# Mutations in a minibinder against a Mov34/MPN/PAD-1 family protein

The target was a Mov34/MPN/PAD-1 family protein from Pseudarthrobacter.

Target sequence: MRWDAHTKLDIIQEADAAFPNETGGILLGHCQKDFIHITHAIGPGPNAHHQRSTFTPDRDWQYERIDELFSGSQDTLAYLGDWHTHPQGLPCPSKTDLALLNLIAKSPESQCPAPIMCILAPDATGEWFEMLFFYDLTQGEARLHLL

Starting binder sequence: RRLYYLIDEEDLDEEELELLEDEGEKVTYLVMFEDENGVEQEYYVVDNGYHLFLYDKENRILALRDMGYDATIDEVKDFVKDVLGVDDAEVVRR

Here is the predicted structure of the unmutated complex.
Amino acid sequence: MRWDAHTKLDIIQEADAAFPNETGGILLGHCQKDFIHITHAIGPGPNAHHQRSTFTPDRDWQYERIDELFSGSQDTLAYLGDWHTHPQGLPCPSKTDLALLNLIAKSPESQCPAPIMCILAPDATGEWFEMLFFYDLTQGEARLHLL
Amino acid sequence: RRLYYLIDEEDLDEEELELLEDEGEKVTYLVMFEDENGVEQEYYVVDNGYHLFLYDKENRILALRDMGYDATIDEVKDFVKDVLGVDDAEVVRR
Repeated sequence: MRWDAHTKLDIIQEADAAFPNETGGILLGHCQKDFIHITHAIGPGPNAHHQRSTFTPDRDWQYERIDELFSGSQDTLAYLGDWHTHPQGLPCPSKTDLALLNLIAKSPESQCPAPIMCILAPDATGEWFEMLFFYDLTQGEARLHLL
Repeated sequence: RRLYYLIDEEDLDEEELELLEDEGEKVTYLVMFEDENGVEQEYYVVDNGYHLFLYDKENRILALRDMGYDATIDEVKDFVKDVLGVDDAEVVRR
């Protein structure tokens, strides 16, 4: 699995700007056989509502941003999954996070049967670090994996 | 064709909506033992109602286990044994 460096810096910049509140968004890129390449991160949008333990994204803005990127990519860009922050918590998926991953994985429109979730949390020094998980339904049973 | 998913609540059935509203409670365990060098070790386990996550003092997730239900303390101890190789860790619910 691989990040474009600027994409990871953009996520960290958004995480810093929203602190101490949660923020998040969408990950786009390329998913082929045995590798994932994260090339774009879409943020929460200008009208998002942020709280310490949750956030509500600006969905209309996110849809428009996704449409622009997909059109510009000539259909080479794919949805990979979601990212969000836990500013005062652990980088562990919640029960709600898992339910969302399951719904994404089951939807044929996503074309992403193993969506990823990237969670940023502060380490002991207060610096952001990420943990990545993916949700896999391909064997008929839901499994969460640490990347 | 739409290549992305943001879940729209209008498209969810009743069962799916219940999943999103059920945060459940997290249970945290402190895990302590002396390693083979006599050094005191401290780890943590979080049970979110579906998974166990083992993490260190720096909040790094080292392992997870798909449970599908709330684990008993004995199952937490089994998880610790399987990941860290320690049979006799002290495991305390916080």

All structures and effects were computed rather than measured, each effect resting on how a prediction model scored the interface.

Design 1. I7L+L12K+N48H changed three binder loop residues. I7 had rested against target L100, L103 and I104, L12 had touched target L103, and N48 had hydrogen-bonded to the backbone of target P93. The design was inferior by the score to the starting binder, which remained the parent. The model could not place it reliably on the target, and no single mutation could be blamed.

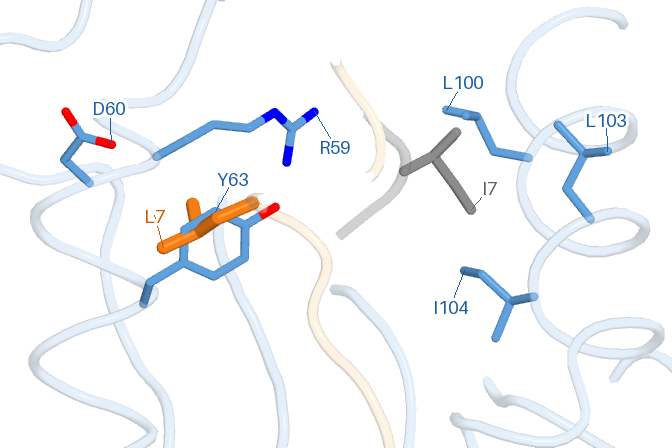
I7L laid onto the parent's pose near target L100, L103 and I104, with the old side chain gray, the new one orange and target residues blue. These views use one predicted model apiece and draw its polar contacts as dashes; the text counts only contacts that most of the models share.

Design 2. R60I replaced a binder loop arginine that lay against target F129. The mutation was predicted to be harmful, and the binding arrangement became uncertain. Arginine can lay its long, flat-ended side chain along an aromatic ring while staying solvated, which short, branched isoleucine may have been unable to imitate.

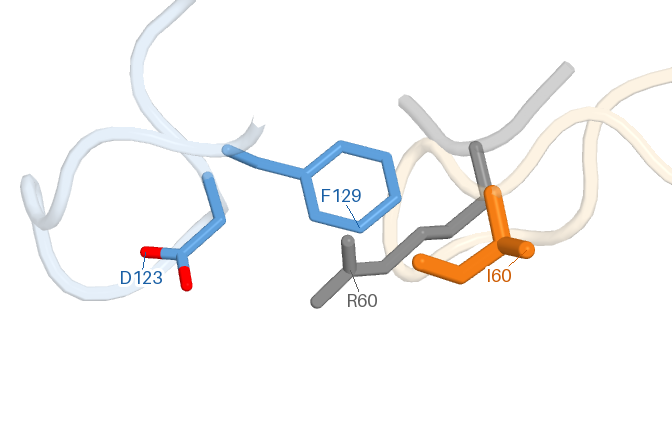
R60I beside target D123 and F129.

Design 3. In R1N+I7E+E23N+F53M, binder R1 and E23 had hydrogen-bonded to target Q111 and T96, respectively. I7 had met target L100, L103 and I104, and F53 had sat against target C92, P93, F133 and L144. By the score the result was far inferior, with no dependable pose. A charge facing the hydrophobic helix surface and the loss of an aromatic ring were both plausible causes, but neither was isolated.

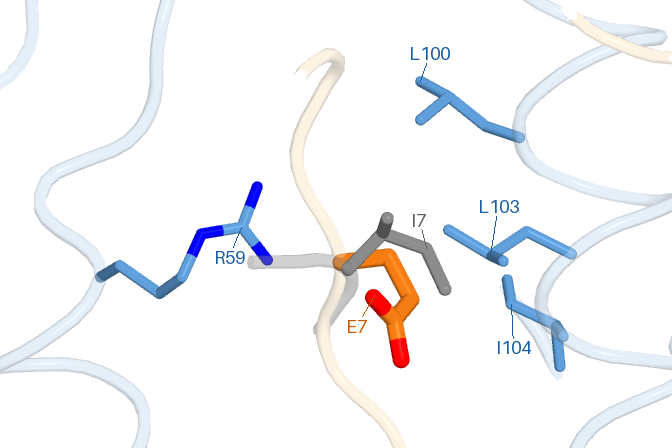
I7E with target R59, L100, L103 and I104.

Design 4. Y4L altered a binder loop tyrosine that leaned on target Y63. It was predicted to be harmless, and the parent was kept. L4 still touched Y63, while binder N59 picked up target F129. That contact with Y63 apparently did not require an aromatic ring.

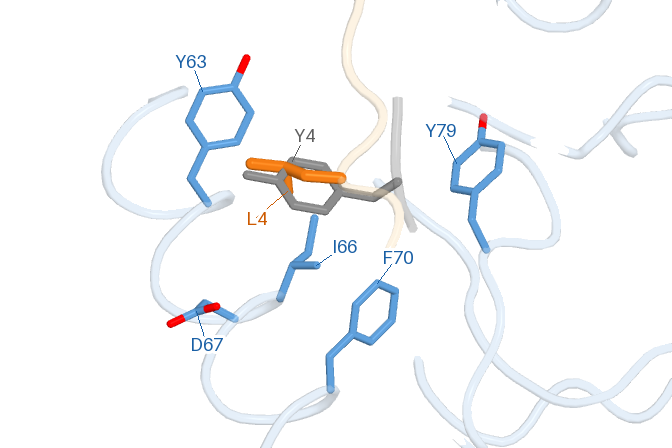
Y4L near target Y63, I66, F70 and Y79.

Design 5. I61K put lysine in a binder loop where isoleucine had contacted target P91, C92, M131 and L146. The prediction was that this would be very harmful, and no trustworthy complex emerged. A long, charged side chain was probably costly to bury among these nonpolar neighbours.

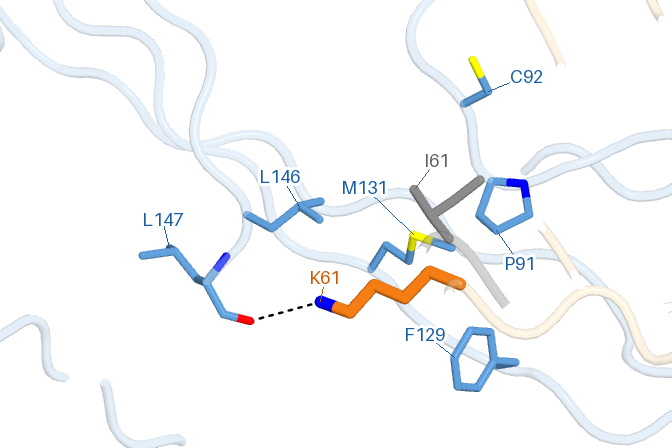
I61K among target P91, C92, M131 and L146.

Design 6. L12I moved the branch point of a binder side chain that touched target L103. The design was about level by the score and was not adopted. I12 touched target A99 instead. The backbones of binder L3 and Y5 gained hydrogen bonds to target Q111 and E109, while binder L20 lost its bond to target T96, so gains and losses may have cancelled.

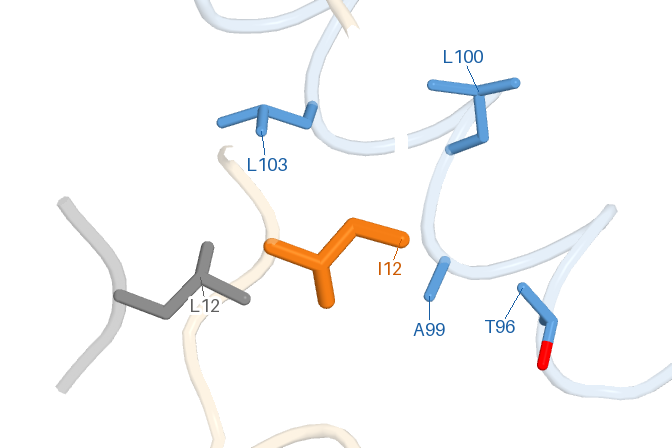
L12I, with the old binder laid onto the new pose, near target A99 and L103.

Design 7. L64A shortened a binder strand residue that covered target F133, L144, H145 and L146. It was inferior by the score, and its placement was unresolved. Alanine was likely too small to cover this largely hydrophobic patch of the target's strands.

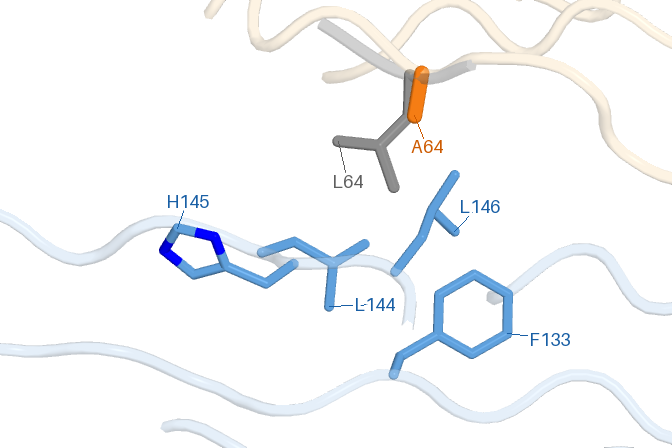
L64A opposite target F133, L144, H145 and L146.

Design 8. F53H exchanged the ring on a binder strand that met target C92, P93, F133 and L144. This single mutation was predicted to be very harmful and left no reliable contacts to inspect. Histidine is aromatic but smaller and more polar, which suggested that the site needed hydrophobic bulk more than just a ring.

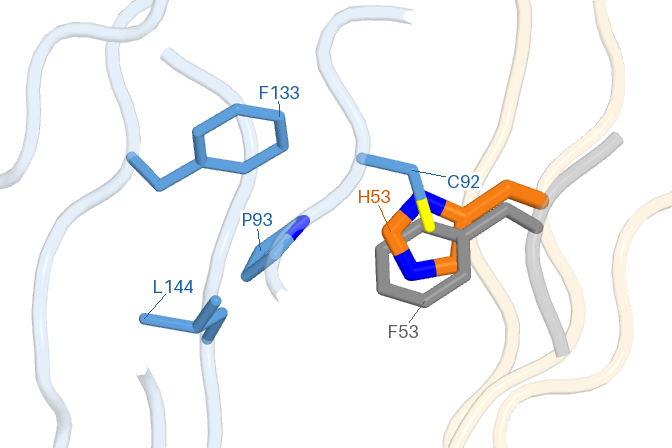
F53H with target C92, P93, F133 and L144.

Design 9. R1V+G24W+F53M+D66Y came next. Binder R1 had hydrogen-bonded to target Q111, G24 had grazed target K95, and F53 had occupied the site around target P93 and F133. D66 had touched target R143 and bonded to the backbone of target L144. The combination was inferior by the score and could not be positioned with confidence. It shared F53M with design 3, but other mutations obscured the methionine's effect both times.

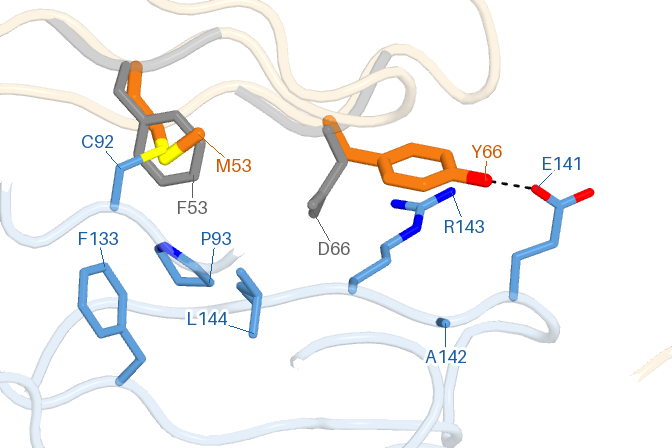
F53M+D66Y near target P93, F133, R143 and L144.

Design 10. Y4N replaced the binder tyrosine next to target Y63 with a small amide. It was predicted to be helpful, and this design became the parent. N4 took up a different site, hydrogen-bonding to target Y79 and touching L100 and I104. Binder L6 left target R59 and gained Y79 and S110. Since leucine at position 4 had stayed by Y63 without benefit, a compact polar side chain may have let the loop settle more favourably.

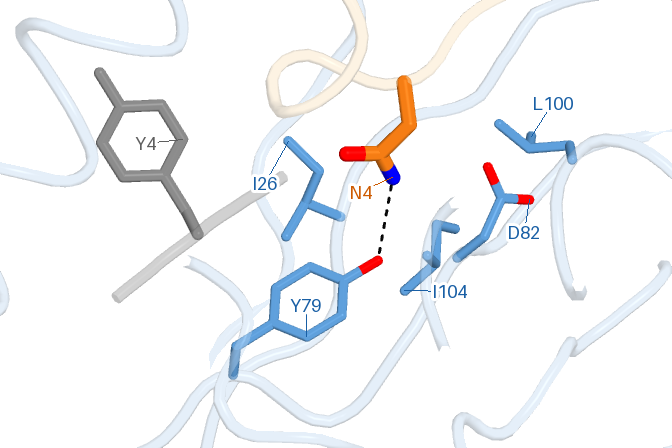
Y4N, with the old binder laid onto the new pose, among target Y79, D82, L100 and I104.

Design 11. D8K+Y44Q+E58N changed lightly engaged binder residues. D8 had touched target R59, Y44 had no lasting partner, and E58 had skimmed target D123, A124 and F129. The design was superior by the score, and all three mutations were carried forward. The new side chains made only faint or fleeting contacts, but binder K26 now met target C92 and S94 and hydrogen-bonded to the C92 backbone. Removing an acid near target D123 may have eased repulsion, although the contacts did not show which mutation mattered.

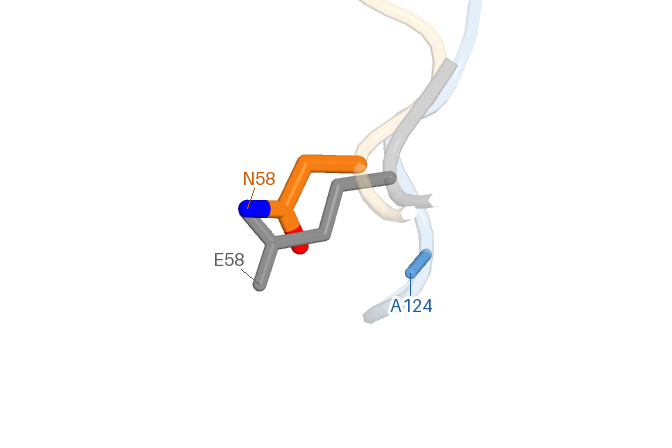
E58N beside target A124.

Design 12. I61V trimmed a binder residue that, in the current parent, touched target M131, F133 and L146. The change was predicted to be harmless and was not retained. V61 kept M131 and L146, and binder L64 took up the contact with F133. The full bulk of isoleucine seemed dispensable.

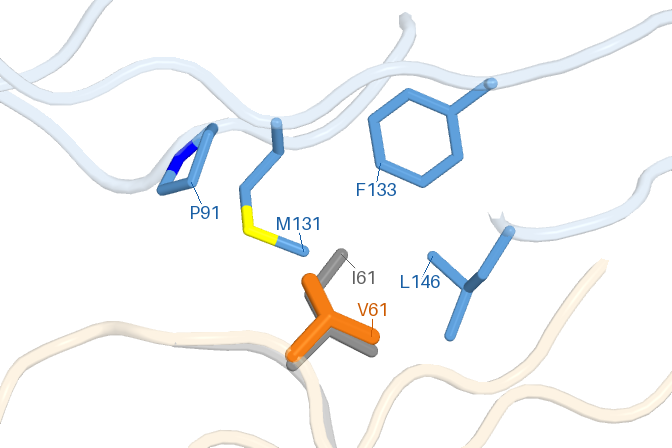
I61V with target P91, M131, F133 and L146.

Design 13. R1S+Y5P+L6F+Y55F mainly altered the binder's N-terminal loop, where R1 by now had no stable partner. Y5 had contacted target Y63, I66, F70 and Y79, with a backbone hydrogen bond to Y63. L6 had touched target Y79, E109 and S110, and Y55, on a strand, had touched target L90 and P91. Superior by the score, the design became the parent. P5 lay against target I26 and Y63, F6 added target Y63 and I66, and binder F55 added target C92, while S1 made only glancing contact. Binder I7 gained a backbone hydrogen bond to target R59, and binder K8 a salt bridge with target E109. Proline may have stiffened the loop while F6 took over surface vacated by Y5, but the credit belonged to the set.

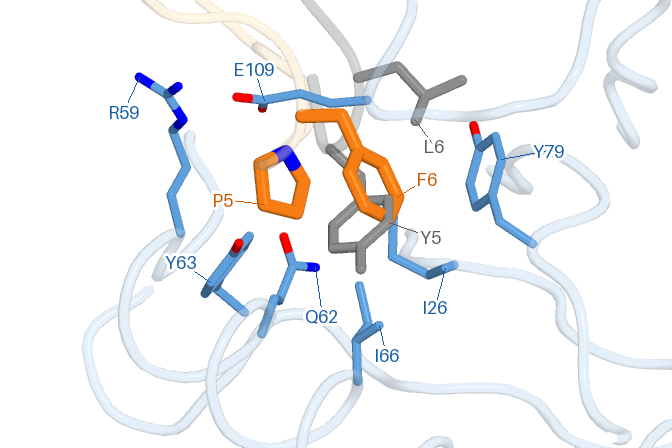
Y5P+L6F against target I26, Y63, I66, Y79 and E109.

Design 14. In L20Y+E23L+R60Y, binder helix residue L20 had nestled against target A99, L100 and L103, E23 had hydrogen-bonded to target S94, and R60 had touched target F129. Together the mutations were predicted to be very harmful. Y20 and L23 merely brushed target T96, and the links from binder K8 to target E109 and binder K26 to target C92 disappeared. Y60 kept target F129 and bonded to D123. Tyrosine at position 20 may have been too large to sit against the target helix, though it was not tested alone.

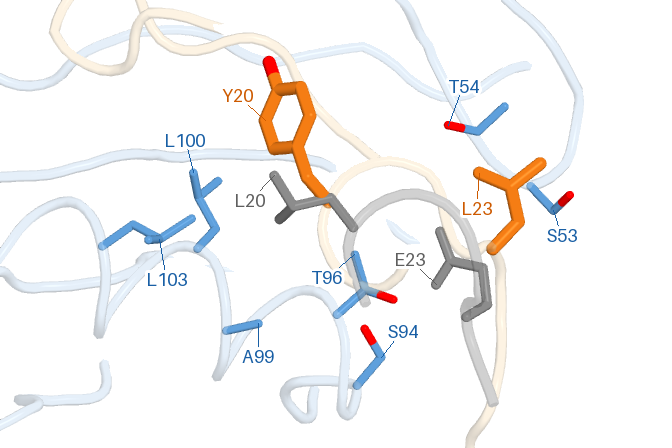
L20Y+E23L near target S94, T96, A99, L100 and L103.

Design 15. I61A reduced to a methyl group the binder side chain that touched target M131, F133 and L146. The mutation was predicted to be helpful and was carried forward. A61 retained only L146, while binder F53 gained contact with target F133. With lysine very harmful in an earlier parent and valine neutral, a small nonpolar residue here perhaps let the neighbouring strand fit more closely.

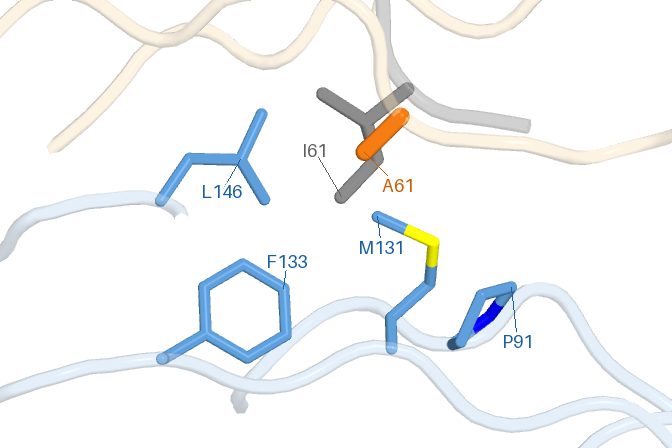
I61A with target P91, M131, F133 and L146.

Design 16. L19A+K26M+M32R changed binder L19, which had lightly touched target T96 and A99, and M32, which had no consistent partner. It also changed K26, which had contacted target C92 and S94 and bonded to the C92 backbone. The design was about equal by the score, so the parent stood. M26 kept both contacts without the hydrogen bond, A19 and R32 remained peripheral, and binder D66 gained a salt bridge with target R143. The lost bond may have mattered little or been offset.

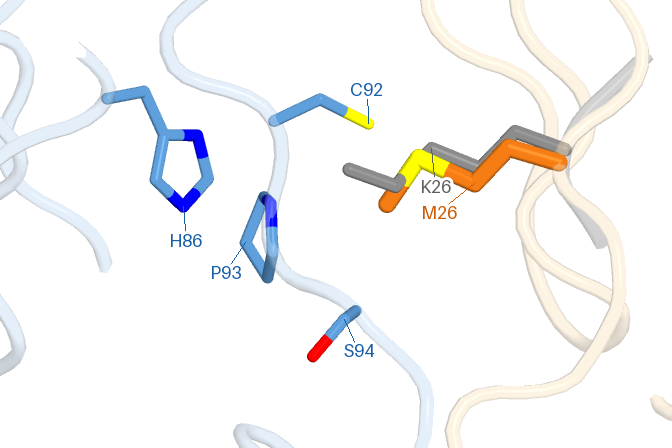
K26M near target H86, C92, P93 and S94.

Design 15 was the best overall and was far superior to the start by the score, with a confidently predicted interface. It carried R1S+Y4N+Y5P+L6F+D8K+Y44Q+Y55F+E58N+I61A.

Final binder sequence: SRLNPFIKEEDLDEEELELLEDEGEKVTYLVMFEDENGVEQEYQVVDNGYHLFLFDKNNRALALRDMGYDATIDEVKDFVKDVLGVDDAEVVRR

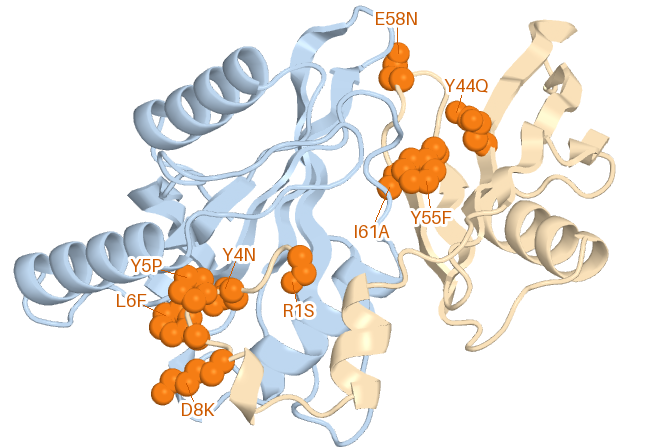
The final complex, with the target pale blue, the binder pale orange and side chains that differ from the start as orange spheres.

The predictions favoured a binder that covered two largely hydrophobic regions of this target. Around target C92, P93, F133, L144 and L146, single mutations supported a nonpolar aromatic ring at binder position 53, a leucine-sized side chain at 64 and a small alanine at 61. Nearby, arginine was preferred to isoleucine at 60, against target F129.

In the other region, they favoured a small hydrogen-bonding residue at binder position 4, where N4 finally reached target Y79 and D82. Binder P5 and F6 covered target I26, Y63 and I66, while aliphatic I7, L12 and L20 lined the target helix around L103, although support for these came mostly from contacts and combined mutations. The changes to avoid, according to the predictions, were lysine at 61, a polar ring at 53 and truncation at 64, along with, less certainly, a charge at 7 or a large aromatic at 20.